# Substitutions in a nanobody against a Pediococcus cyclophilin-like protein

The target was a cyclophilin-like domain-containing protein from Pediococcus.

Target sequence: MKITFNESAYLLEPEKNHTAAAIQKKFPQTLTLQRRGDIEYYAKLAFQPVTVGVTTTAQIHAGGLYYYEDWNVLSFQLQGADITPFKMIYLGELESTFVRLLRDAQSELTVKLSND

Starting nanobody, numbered sequentially along the chain: EVQLVESGGRLVRTGGSLRLSCAASGSISSLLFLGWFRQAPGKEREVVALILSIFGPTWHADFVKGRFTISRDNAKNTVYLQMNSLKPEDTAVYYCAASRTGVTSWYWGQGTQVTVSS

All structures and outcomes were computed rather than measured, with each effect taken from a comparison of modelled interfaces.

## Step 1: P57W

In the nanobody's CDR2, P57 lay against target Y68, W71 and F86. Upon P57W, the complex was predicted to form far less readily, and the starting design remained the reference. No reliable pose emerged, suggesting that this aromatic cluster suited a compact proline better than a bulky indole.

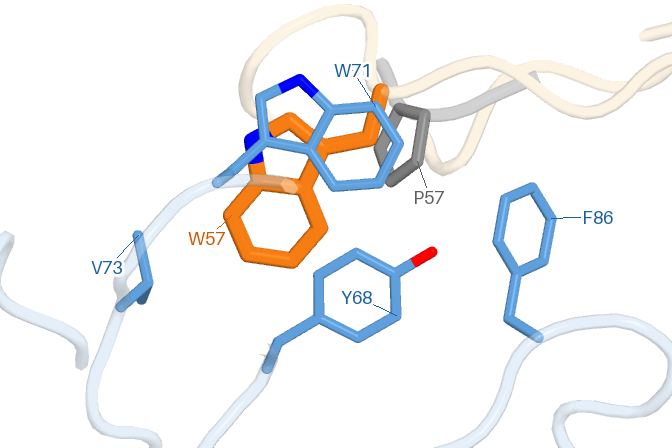
P57W beside target Y68, W71, V73 and F86, with the old side chain gray, the new one orange and target residues blue. Here and below, any dashes link polar atoms that lie close in one sampled model; the text goes by what most predictions agree on, which may be fewer bonds.

## Step 2: L31F+L52V+P57G

Binder L31 grazed target I39, L52 rested on target I83 and F86, and P57 met the aromatic cluster. For this variant, predicted affinity fell far below the reference. Its placement was uncertain. Trimming two CDR2 side chains may have removed hydrophobic contact, though no substitution was isolated.

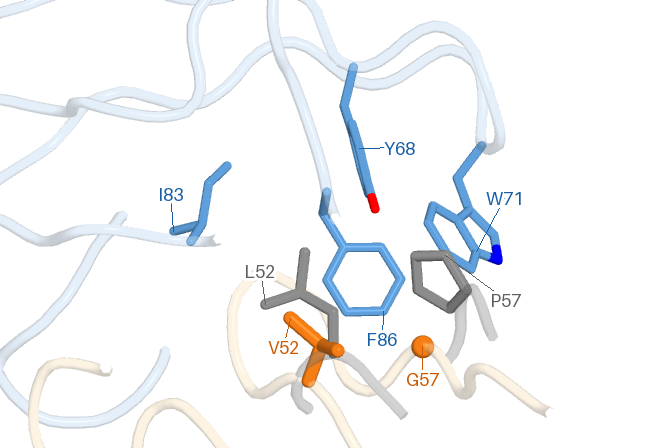
L52V and P57G with target Y68, W71, I83 and F86.

## Step 3: I51L

Binder I51 only brushed target F86. With I51L in place, the nanobody was expected to bind about as before, and the reference was kept. L51 made no consistent target contact, so exchanging similar side chains at this marginal position probably mattered little.

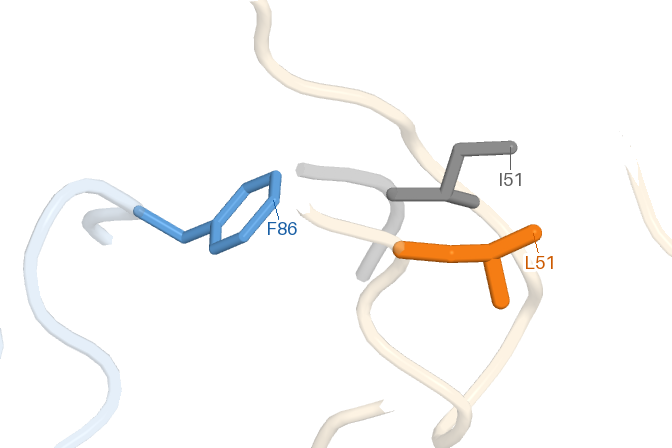
I51L near target F86.

## Step 4: L31V+L50V+I54Y

Binder L31 skimmed target I39, L50 covered target P85 and F86, and I54 leaned on target E40. According to the model, the combination likely diminished binding. Without a dependable pose, contacts could not explain the loss.

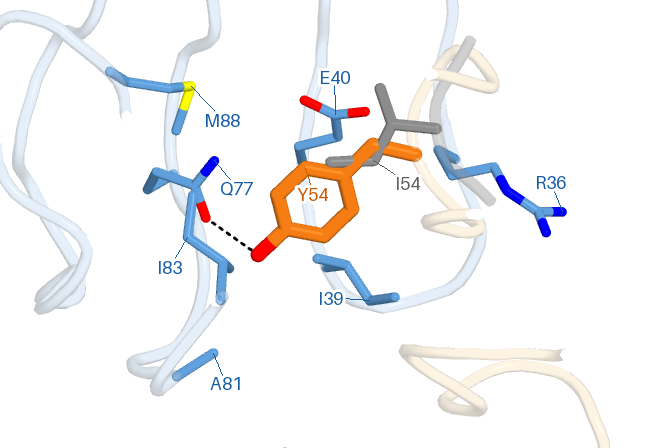
I54Y among target R36, I39, E40 and their neighbors.

## Step 5: L50I+L52V+I54N

Binder L50 and L52 together covered target I83, P85 and F86, while I54 met target E40. Upon these substitutions, the modelled complex formed far less readily. Its geometry was unresolved, but β-branched residues may have fitted the hydrophobic loop less well than the leucines.

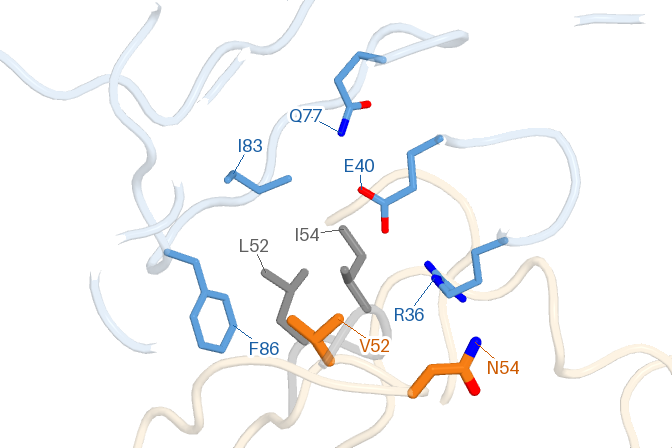
I54N and L52V, laid onto the reference pose, with target R36, E40, I83 and F86.

## Step 6: L31Q+I51Y+G56P

Binder L31, I51 and G56 lightly touched target I39, F86 and W71, respectively. For this variant, computed affinity fell sharply. No trustworthy pose was found. Proline might have distorted CDR2, but its effect could not be separated from the others.

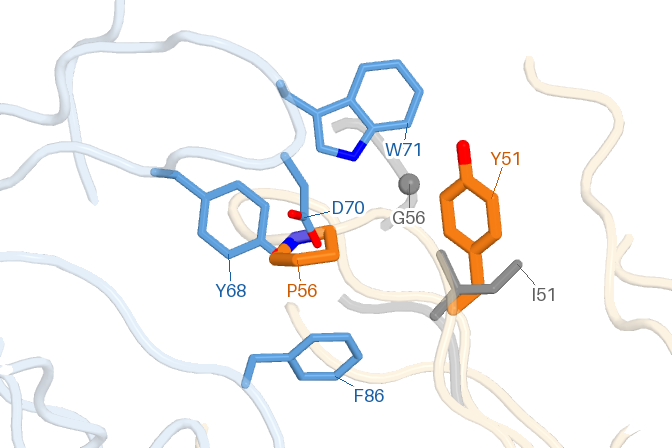
G56P and I51Y, laid onto the reference pose, with target Y68, D70, W71 and F86.

## Step 7: F33Y

In CDR1, binder F33 sat against target I83 and F86. Once it became tyrosine, the nanobody was predicted to bind more loosely. The model could not place it confidently, perhaps because the added hydroxyl was too large or too polar for this patch.

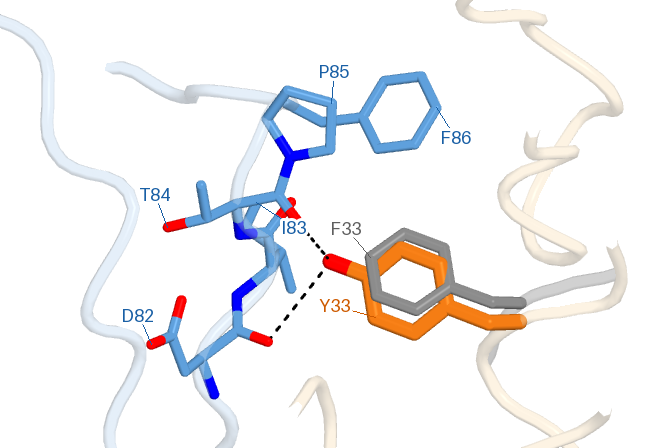
F33Y against the target loop from D82 to F86.

## Step 8: S30N+F33L+I54S

Binder S30 grazed target D38 and I39, F33 contacted target I83 and F86, and I54 rested on target E40. The model indicated that the combination likely enhanced binding, and it became the reference.

N30 lay against target D38 and hydrogen-bonded to its side chain and backbone. S54 hydrogen-bonded to target E40, L33 kept the contact with target F86, and binder L32 gained one with target I39. Giving the acidic residues polar partners plausibly helped, although no single substitution could be credited.

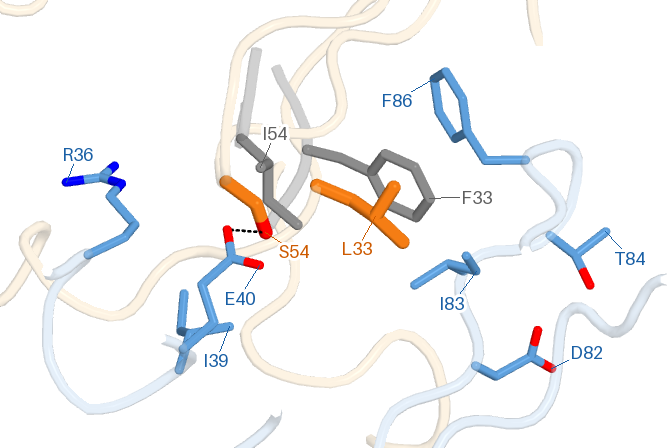
I54S and F33L with target R36, E40, I83 and F86.

## Step 9: L31D+T58M+G102K

The original contacts were all faint: binder L31 with target R36 and I39, T58 with target F86, and G102 in CDR3 with target D82. Upon substitution, the complex was predicted to form far less readily than with the new reference. No convincing pose supported the conceivable salt bridges to target R36 and D82, and the cause remained unclear.

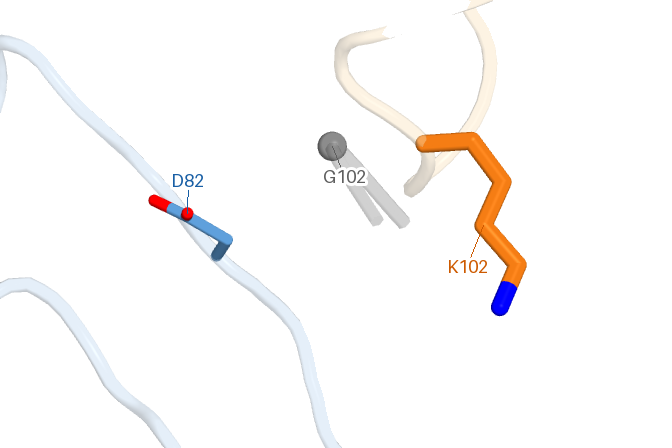
G102K near target D82.

## Step 10: L52F+S53N+G56D

Binder L52 lay on target I83 and F86, the S53 backbone hydrogen-bonded to target R36, and G56 brushed target W71. For this variant, predicted affinity dropped steeply.

F52 and D56 kept the same partners. N53 scarcely reached target R36, which bonded to the binder's L31 backbone instead. These modest shifts did not explain so large a loss, though extra bulk at 52 or lost glycine flexibility at 56 may have contributed.

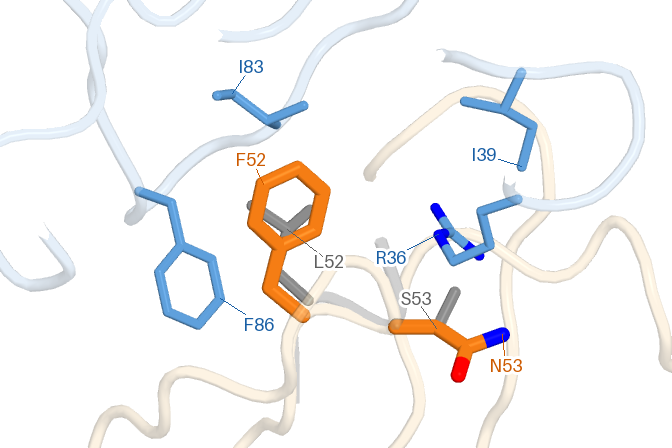
L52F and S53N with target R36, I39, I83 and F86.

## Step 11: L52W

Binder L52, against target I83 and F86, was changed alone. With tryptophan there, the nanobody was expected to bind more loosely. W52 kept both contacts and added target Y68 and M88, but binder V103 lost its contact with target D82. The larger ring may have shifted the nanobody, gaining local contact at the expense of overall fit.

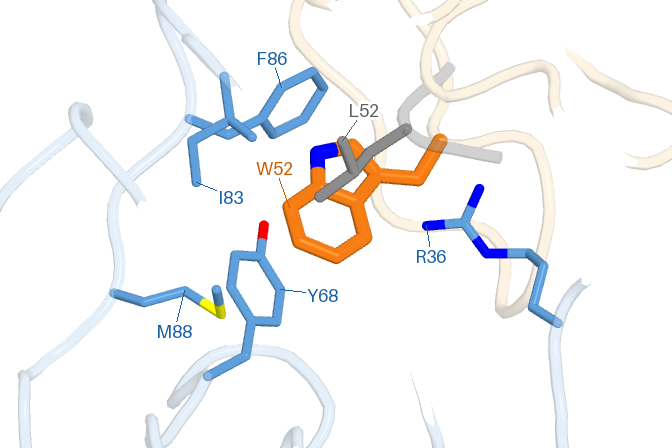
L52W among target R36, Y68, I83, F86 and M88.

## Step 12: L31E+F55K+T58P

Binder F55 nestled among target E40, Y42, Y68, W71 and V73, whereas L31 and T58 made only glancing contacts. According to the model, these substitutions likely diminished binding greatly. No reliable pose remained. Putting a charge in place of a ring at a mostly aromatic site was a plausible cause, though it was not tested alone.

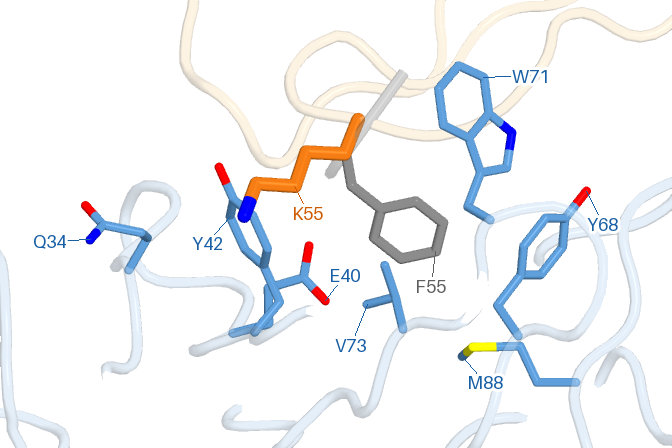
F55K, laid onto the reference pose, with target E40, Y42, Y68, W71 and V73.

## Step 13: L32Y

In CDR1, binder L32 contacted target I39 and I83. Upon L32Y, the modelled complex formed far more readily, and this variant became the reference.

Y32 kept both contacts and extended along target Q79, G80 and A81, hydrogen-bonding to target Q77 and the Q79 backbone. Tyrosine apparently suited this mixed site by laying its ring against the loop and offering its hydroxyl to polar groups.

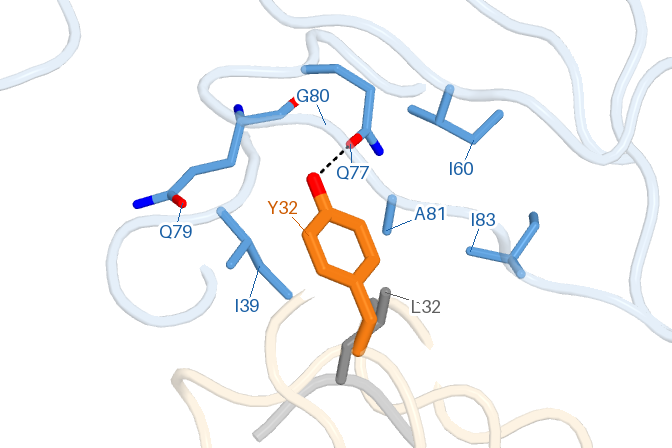
L32Y with target I39, Q77, Q79, G80, A81 and I83.

## Step 14: Y32F

This substitution removed only the hydroxyl of binder Y32, the residue bonded to target Q77 and Q79. For Y32F, computed affinity fell relative to the reference. F32 preserved the packing but lost both hydrogen bonds, which implied that they mattered. A new bond from the binder's L31 backbone to target R36 did not compensate.

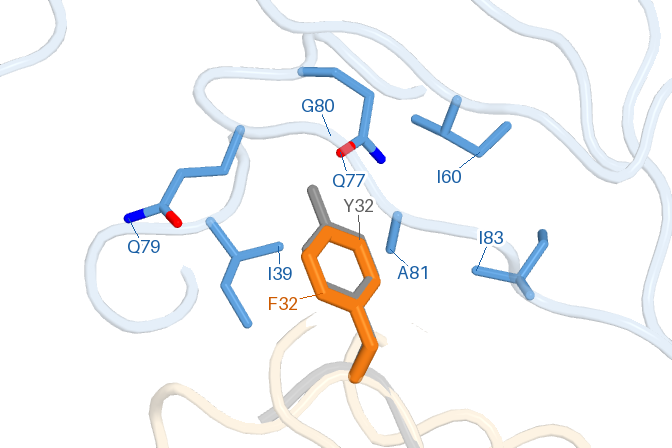
Y32F with target I39, Q77, Q79 and I83.

## Step 15: N30I+S53N+T58L

Binder N30 hydrogen-bonded to the target's D38 backbone, the S53 backbone bonded to target R36, and T58 grazed target F86. Once these substitutions were made, the nanobody was predicted to bind more tightly, and it became the reference.

N53 and the binder's framework residue N74 both hydrogen-bonded to target R36. I30 and L58 made only light contact, while binder S29 gained contact with target G37 and F55 lost its packing against target E40. Better engagement of the arginine may have outweighed the losses. However, S53N had also been part of the unfavorable step 10, so its own contribution was uncertain.

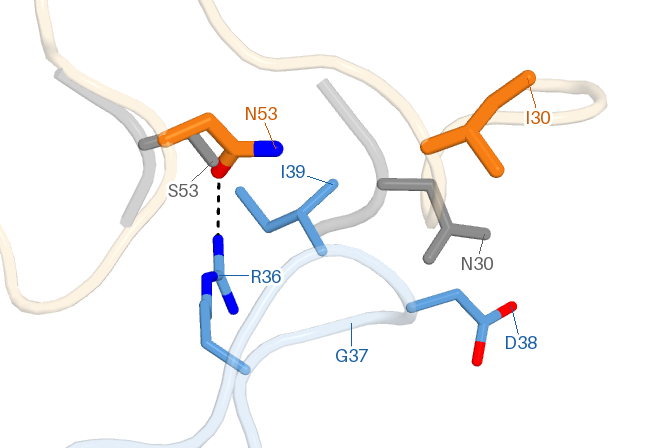
N30I and S53N with target R36, G37, D38 and I39.

## Step 16: Y32H+P57V+L58V

Binder Y32 occupied the site beside target Q77 and Q79, P57 met target Y68, W71 and F86, and L58 skimmed target F86. The model indicated that the combination likely weakened binding considerably, and the reference stood.

H32 still hydrogen-bonded to both glutamines but lost target G80, and V57 lost target W71. Binder I30 and R100 gained contacts with target Q79, while binder S29, L33 and N53 lost interactions with target D38, I83 and R36, respectively. Disturbing two anchors together may have reseated the loops less favorably.

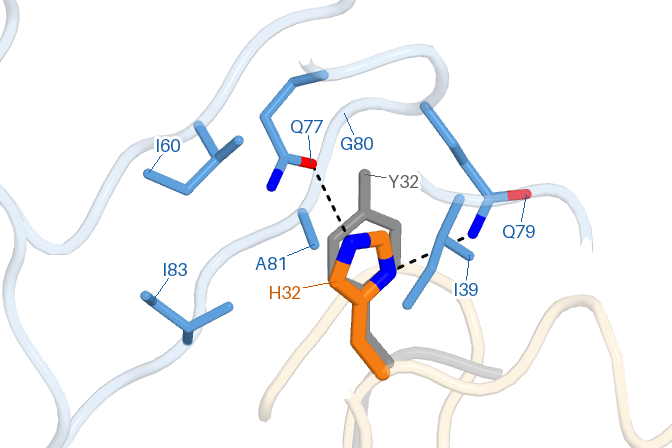
Y32H with target I39, Q77, Q79, G80 and I83.

## The resulting design

The best design came from step 15 and carried S30I+L32Y+F33L+S53N+I54S+T58L relative to the start. Its predicted binding was far better than the starting design's, and its interface was modelled confidently.

Final sequence: EVQLVESGGRLVRTGGSLRLSCAASGSISILYLLGWFRQAPGKEREVVALILNSFGPLWHADFVKGRFTISRDNAKNTVYLQMNSLKPEDTAVYYCAASRTGVTSWYWGQGTQVTVSS

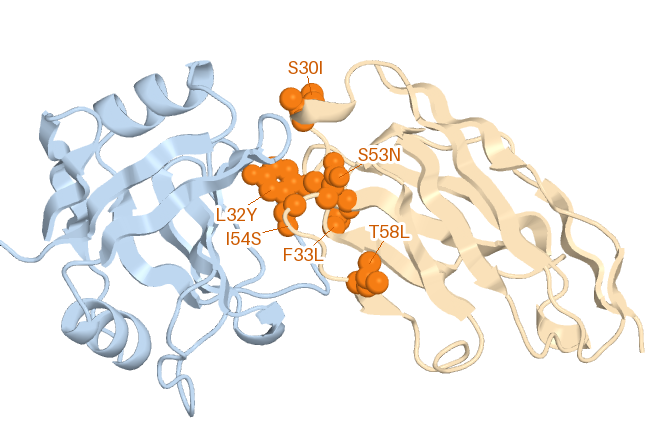
The whole final complex, with the target pale blue, the binder pale orange and side chains differing from the start as orange spheres.

## What the predictions favored

The clearest preference was for tyrosine at binder position 32, with its ring against target I39 and the Q79–I83 loop, and hydrogen bonds to target Q77 and Q79. Hydrophobic binder residues L33, L50, L52 and W59 covered target I83, P85 and F86, while F55 and the compact P57 met the aromatic surface around target Y68 and W71.

At the target's charged edge, the favored design used small or neutral polar side chains: S29 for target D38, S54 for target E40, and N53 and N74 for target R36. None of these was tested alone. CDR3 added a backbone hydrogen bond from T101 to target D82 and packing of V103 against target T84.

The predictions argued against tryptophan at binder positions 52 or 57, tyrosine at 33, and removing the Y32 hydroxyl. More tentatively, since the evidence came from combinations, they disfavored shortening L50 or L52, replacing G56, making other changes at P57, and placing charges at 31 or 55.